Client: The target is the vertebrate Protein C10, possibly just one domain of it: MASAPAQQPTLTVEQARVVLSEVIQAFSVPENAARMEEARESACNDMGKMLQLVLPVATQIQQEVIKAYGFNNEGEGVLKFARLVKMYETQDPEIAAMSVKLKSLLLPPLSTPPIGSGIPTS

The starting design is a 66-residue minibinder: PSAREEIMKVYRKMRRLAGRVDDERLVMTIKAFIFYVAESDEEAEREVREFDRIVARLRREKRNHQ

This is the structural model for those sequences.
């Protein structure tokens, strides 16, 4: 009988790819895209408001997707999923690429350089 | 300032807020944020443990001093 640690992975790397892809696609569903856009407009490019207004919406969208794959909606589910993705992204280039995409949807580029320089038009 | 420094300032403000209110959705949002910004899973786990320790302390202090 295989012993399992207390924090064993819930999904295989292949399953994690599917779920991560579905999470990313959920941000393109028109209702969710409108909610994200409204939150971003309310944040007015302010870093504090982005995290206060956008992250909760994004987290709710993630919760609705990952619930179907065994991650409950009590707050631990999104953390478990984020932990799995972080673990697999060092091992799997596809998950690493999708993780970068997800991060850009959740935390769009902020003023890494001085404000105004490098603001993308795309 | 670098984007990481600005993100850390906002993270610390949100951490203080999590210590003042009983809002588990906020706690979960911040923990997921830690995993998104950390460079490794080891770094993320250290930051989550530190976050939990600080928030628990702040909530205990608030209850004792209200």
């Amino acid at each position: 009988m295989a012993s399992a640690p207390a924090q064993q992975p819930t999904l295989t790397v292949e399953q994690a790819r599917v779920v991560l892809s579905e999470v990313i696609q959920a941000f393109s569903v028109p209702e969710n895209a409108a909610r994200m856009e409204e939150a971003r407009e309310s944040a007015c490019n302010d870093m504090g408001k982005m995290l206060q207004l956008v992250l909760p919406v994004a987290t709710q969208i993630q919760q609705e997707v990952i619930k179907a794959y065994g991650f409950n909606n009590e707050g631990e589910g999104v953390l478990k999923f984020a932990r799995l993705v972080k673990m697999y992204e060092t091992q799997d280039p596809e998950i690493a690429a999708m993780s970068v995409k997800l991060k850009s949807l959740l935390l769009p580029p902020l003023s890494t350089p001085p404000i105004g320089s490098g603001i993308p038009t795309s | 300032p670098s984007a990481r420094e600005e993100i850390m300032k906002v993270y610390r403000k949100m951490r203080r807020l999590a210590g003042r209110v009983d809002d588990e959705r906020l706690v979960m949002t911040i923990k997921a944020f830690i995993f998104y910004v950390a460079e490794s899973d080891e770094e993320a786990e250290r930051e989550v443990r530190e976050f939990d320790r600080i928030v628990a302390r702040l909530r205990r202090e608030k209850r004792n001093h209200q």

How does it sit?

Consultant: Every structure and outcome here is predicted, not measured. The binder's second helix supplies most of the interface: Phe33 meets target Leu51, Leu55 and Leu107, Phe35 lies against target Leu79, Ala82, Arg83 and Lys86, and Tyr36 hydrogen-bonds to target Gln62. The first helix covers target Met47 and Leu51, while the third reaches target Arg83 and Lys86.

Client: The first trial pairs p.Val10Ile with p.Met28Ser. Val10, in the first helix, touches target Met47, Gly48 and Leu51; Met28, in the second, touches target Gly75. Is this a gain-of-binding variant?

Consultant: No, predicted binding is neutral. Ile10 trades target Gly48 for Leu107, and Ser28 still meets target Gly75. Both seem tolerated, but the start remains the parent sequence, which changes only when a variant ranks better.

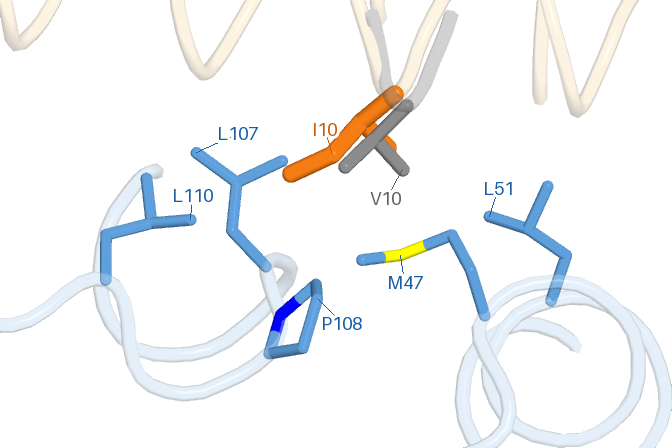
p.Val10Ile near target Met47, Leu51 and Leu107, with the old binder overlaid on the new pose (old side chain gray, new orange, target residues blue). In every panel, a dashed line is a polar contact in that particular model; some don't hold up in repeat predictions, and the text doesn't count them.

Client: Ala3 has no steady contact, while Tyr36 meets target Gln62 and Leu106. Should p.Ala3Arg with p.Tyr36Met bind worse than the parent sequence?

Consultant: No, it is predicted to bind about the same. Arg3 grazes target Pro109. Met36 loses the bond to target Gln62 but keeps Leu106 and adds a backbone hydrogen bond with Lys103, which may compensate.

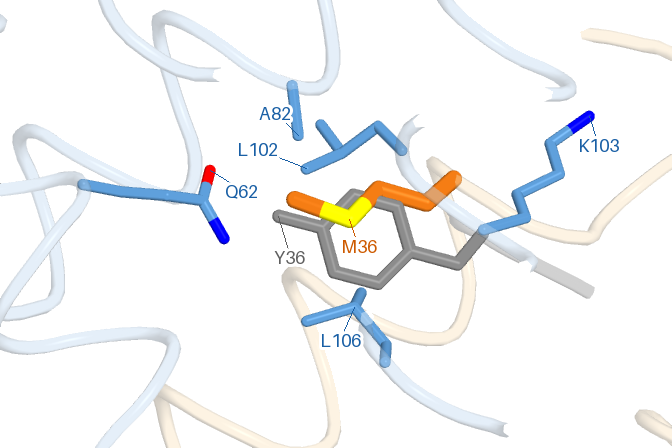
p.Tyr36Met near target Gln62, Lys103 and Leu106.

Client: Lys13, in the first helix, has no stable target contact. What would you expect p.Lys13Ala to do to binding?

Consultant: Probably strengthen it greatly. The pose shifts: Ala13 meets target Met47, and binder Glu6 and Arg16 form salt bridges with target Lys103 and Asp46, though some hydrophobic contacts go. A long, charged side chain probably suited this greasy patch poorly. The edit is carried forward.

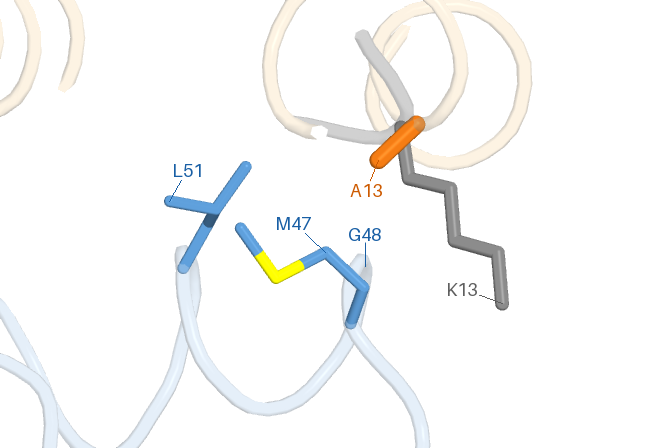
p.Lys13Ala near target Met47, Gly48 and Leu51, with the old binder overlaid on the new pose.

Client: Leu26, in the second helix, rests on target Gln52. Does p.Leu26Ile count as a gain of binding?

Consultant: No, it is predicted to lose binding. Ile26 keeps that contact, but binder Glu6 and Val10 lose target Lys103 and Leu51, respectively. Branching nearer the backbone may nudge the helices.

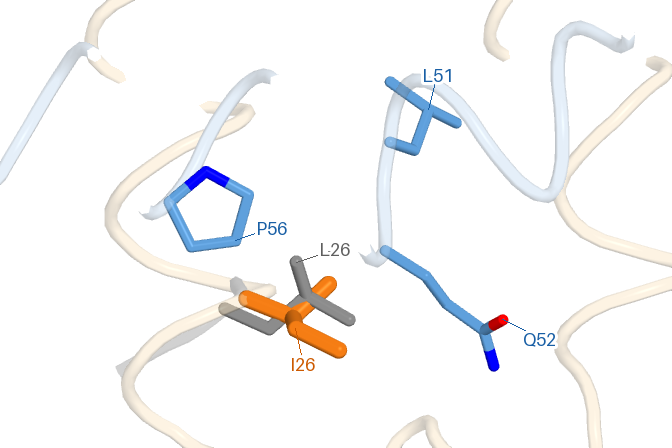
p.Leu26Ile near target Leu51, Gln52 and Pro56.

Client: Phe35 covers target Leu79, Ala82, Arg83 and Lys86. Should p.Phe35Glu bind worse than the parent sequence?

Consultant: Yes, far worse in the prediction, and no reliable pose emerges. Despite its positive charges, this patch probably needs a ring against its nonpolar atoms.

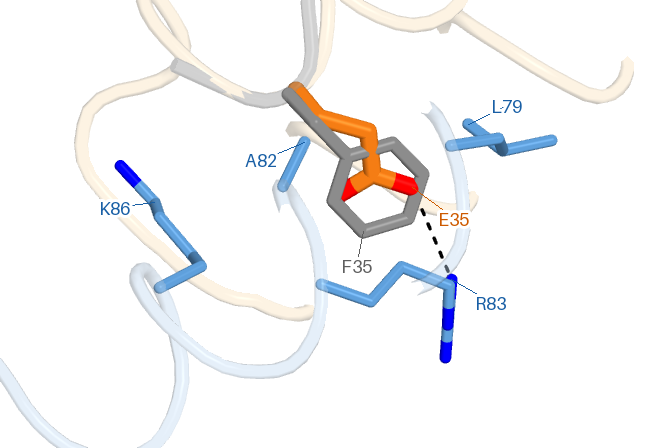
p.Phe35Glu near target Leu79, Ala82, Arg83 and Lys86.

Client: What should p.Phe35Trp do at that patch, together with p.Val37Asp? Val37 touches target Lys103.

Consultant: The pair is expected to weaken binding. Asp37 gains a salt bridge to target Lys103, but Trp35 loses target Ala82, and first-helix contacts go, including Glu6's bridge to that same lysine. The larger ring may fit poorly, or the acids may compete.

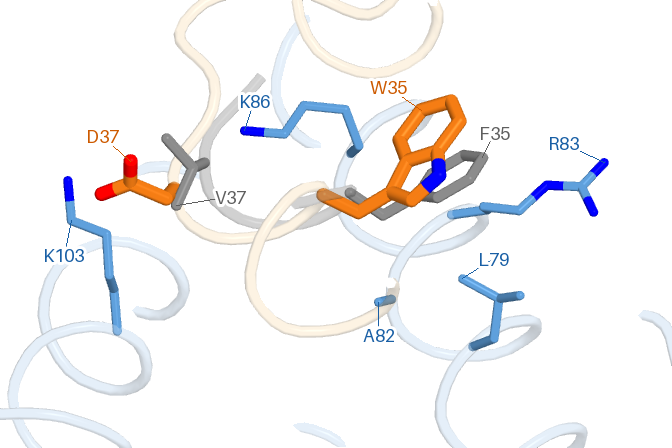
p.Phe35Trp and p.Val37Asp near target Ala82, Lys86 and Lys103.

Client: Ala32 sits against target Val78 and Leu79; Tyr36 now contacts target Gln62, Ala82, Val85, Lys86, Leu102 and Leu106. Does p.Ala32Gln with p.Tyr36Val gain binding?

Consultant: No, modelled binding falls. Gln32 hydrogen-bonds to target Thr59 and Gln62, but Val36 reaches only target Lys103 and Leu106. Either crowding at binder position 32 or the missing ring could be responsible.

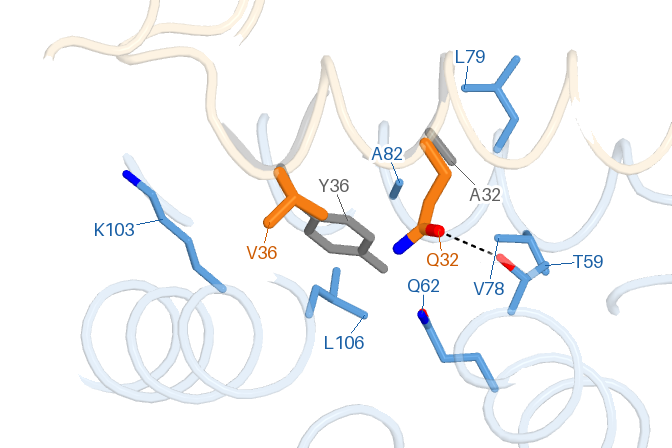
p.Tyr36Val and p.Ala32Gln near target Thr59, Gln62, Val78 and Leu106.

Client: Ile30, in the second helix, grazes target Leu55; Asp41, in the third, skims target Lys86 and Met87. Should p.Ile30Phe with p.Asp41Phe bind worse than the parent sequence?

Consultant: No, it is predicted to bind better. Phe30 rests on target Leu51 and Leu55, and Phe41 on target Arg83, Lys86 and Met87. The rings plausibly bury more surface, though this trial cannot divide the credit. Both are carried forward.

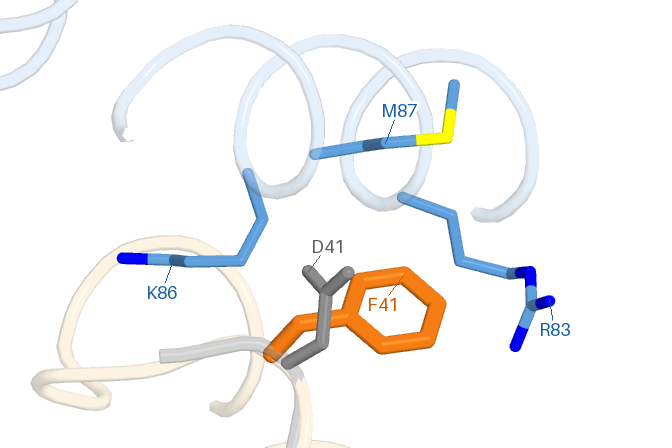
p.Asp41Phe near target Arg83, Lys86 and Met87.

Client: What would you expect from p.Phe41Ala, which takes that ring away from target Arg83, Lys86 and Met87?

Consultant: Probably no change in binding. Ala41 only brushes target Lys86, so the previous gain may owe more to Phe30, or to losing Asp41, than to this ring. The parent sequence keeps Phe41.

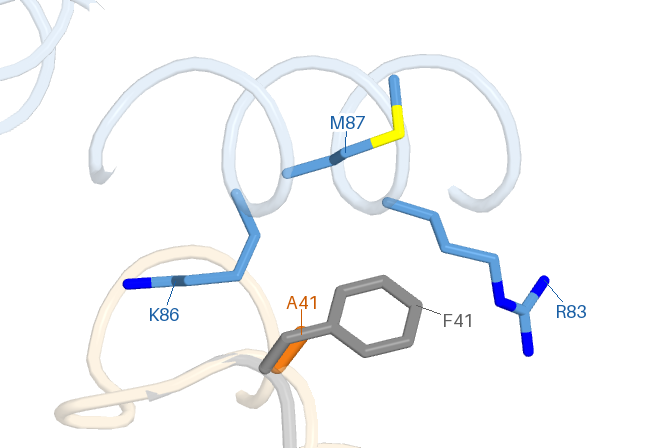
p.Phe41Ala near target Arg83, Lys86 and Met87.

Client: Ala32, in the second helix, now touches just target Val78. Is p.Ala32Leu a gain-of-binding variant?

Consultant: No, predicted binding drops sharply. Leu32 reaches target Thr59, Val78 and Leu79, but binder Phe30, Phe35 and Tyr36 lose target Leu55, Leu79 and Val85, respectively. The added bulk probably props the helix out of its seat.

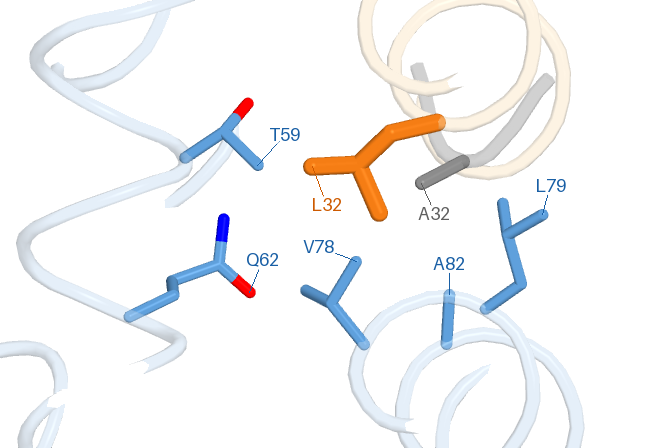
p.Ala32Leu near target Thr59, Val78 and Leu79.

Client: Glu6 now lacks a steady partner, and Phe35 still covers target Leu79, Ala82, Arg83 and Lys86. Should p.Glu6Leu with p.Phe35Tyr bind worse than the parent sequence?

Consultant: No, better binding is predicted. Leu6 gives the first helix a hydrophobic contact with target Leu107, while Tyr35 preserves the old ring's contacts. The leucine offers a plausible explanation, but neither edit is tested alone. Both are carried forward.

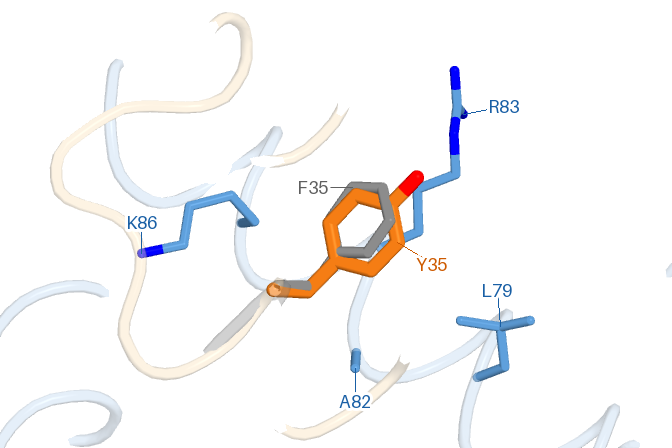
p.Phe35Tyr near target Leu79, Ala82, Arg83 and Lys86.

Client: Ala38, in a binder loop, makes a backbone hydrogen bond with target Lys86. What should p.Ala38Tyr do?

Consultant: It is expected to weaken binding. Tyr38 keeps the bond but adds no contact, while binder Ala13 and Phe33 lose target Leu51 and other first-helix contacts rearrange. The cost may be indirect.

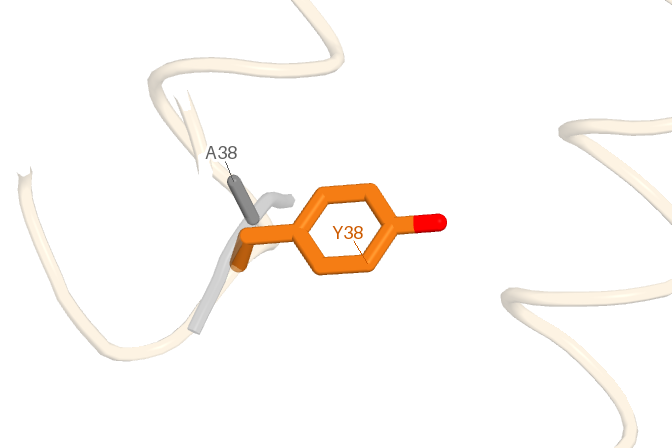
p.Ala38Tyr, with no target residue close enough to draw.

Client: Ala13 now lies against target Leu51. Does p.Ala13Gly gain binding?

Consultant: No, computed binding is neutral. Gly13 hardly reaches that leucine, suggesting that alanine's advantage lies mostly in replacing lysine. Ala13 stays.

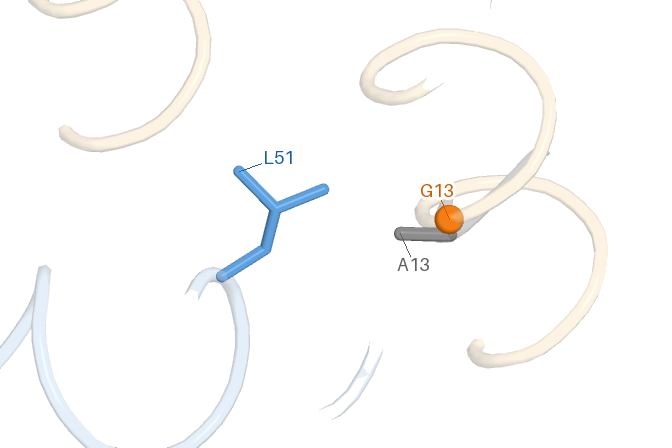
p.Ala13Gly near target Leu51.

Client: Leu17, in the first helix, touches target Gln52; Phe41 covers target Arg83, Lys86 and Met87. Should p.Leu17Gln with p.Phe41Ala bind worse than the parent sequence?

Consultant: Yes, it is predicted to be worse. Gln17 still meets target Gln52, and Ala41 keeps only target Met87. Because p.Phe41Ala was neutral earlier, losing the nonpolar leucine is the likelier cause, although the parent sequence has since changed.

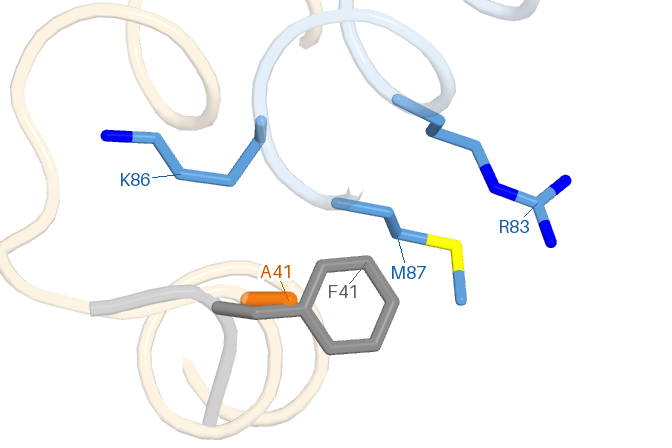
p.Phe41Ala beside target Arg83, Lys86 and Met87.

Client: Tyr35 occupies the patch around target Ala82, and third-helix Glu45 forms a salt bridge with target Arg83. What would you expect from p.Tyr35Asp with p.Glu45Tyr?

Consultant: Probably much weaker binding. There is no trustworthy pose to read contacts from. An acid again replaces the ring at binder position 35, which may be enough, though removing the bridging glutamate could contribute.

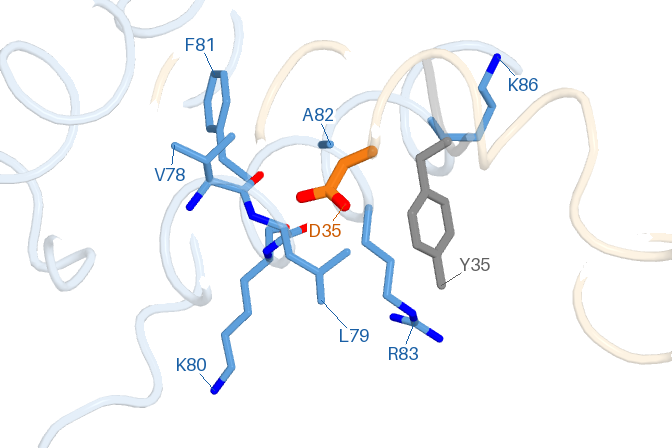
p.Tyr35Asp overlaid on the earlier design's pose, near target Leu79, Ala82, Arg83 and Lys86.

Client: Val10 touches target Leu51; Tyr36 bonds to target Gln62 and nestles among Ala82, Val85, Leu102 and Leu106. Is p.Val10Glu with p.Tyr36Leu a gain-of-binding variant?

Consultant: No, a large loss is predicted. Glu10 moves to target Met47, and Leu36 touches only target Leu102 and Lys103. Methionine was tolerated at binder position 36 in the starting design, so a charge beside the hydrophobic patch may matter as well as the lost ring.

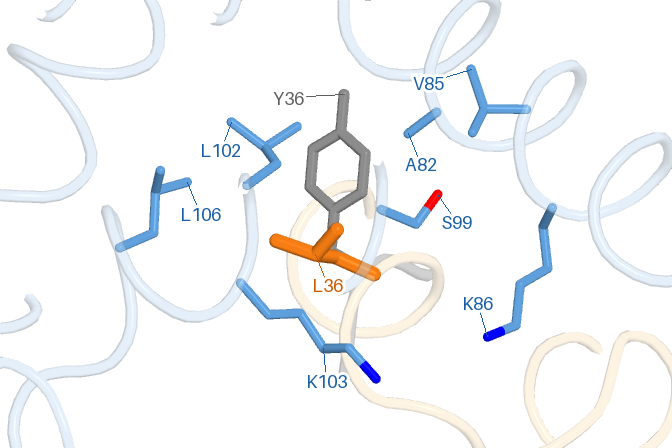
p.Tyr36Leu near target Val85, Leu102, Lys103 and Leu106.

Client: Thr29, in the second helix, touches target Leu55 and Pro56 and hydrogen-bonds to Thr59. Tyr35 covers target Leu79, Ala82, Arg83 and Lys86. Should p.Thr29Asp with p.Tyr35Glu bind worse than the parent sequence?

Consultant: Yes, far worse by prediction. Asp29 loses the hydrogen bond, and Glu35 no longer packs against target Leu79 or Lys86, though its backbone bond survives. Both edits put charge against nonpolar surface, which is probably costly.

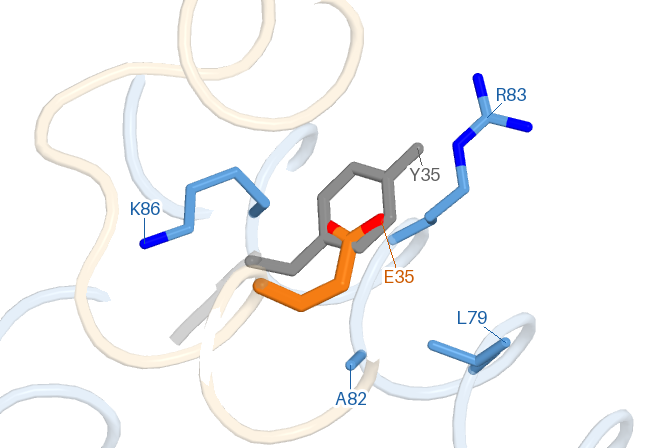
p.Tyr35Glu near target Leu79, Ala82, Arg83 and Lys86.

Client: Which design ranks best overall?

Consultant: The one carrying p.Glu6Leu, p.Lys13Ala, p.Ile30Phe, p.Phe35Tyr and p.Asp41Phe. Its interface is modelled with confidence, and it is predicted to bind far better than the start: PSARELIMKVYRAMRRLAGRVDDERLVMTFKAFIYYVAESFEEAEREVREFDRIVARLRREKRNHQ

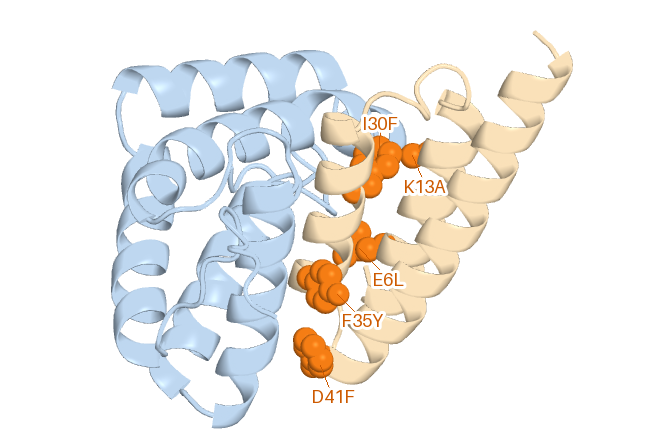
The final complex, with the target pale blue, the binder pale orange and side chains that differ from the start as orange spheres.

Client: What does this target want from a binder?

Consultant: The predictions favor a closely seated second helix. That means phenylalanine or tyrosine at binder position 35, over target Leu79 and Ala82, and a small Ala32 facing target Val78. Binder Phe30 and Phe33 cover target Leu51 and Leu55, while binder Thr29 and Tyr36 combine packing with hydrogen bonds to target Thr59 and Gln62. Methionine may also serve at position 36.

On the binder's first helix, they favor a small residue at 13 and, less certainly, nonpolar ones at 6, 10 and 17. The third helix's ring at 41 appears optional. They argue against acids at 35, bulk at 32, lysine at 13, isoleucine at 26 and tyrosine at 38. A larger side chain seems worthwhile only where it leaves its neighbors seated.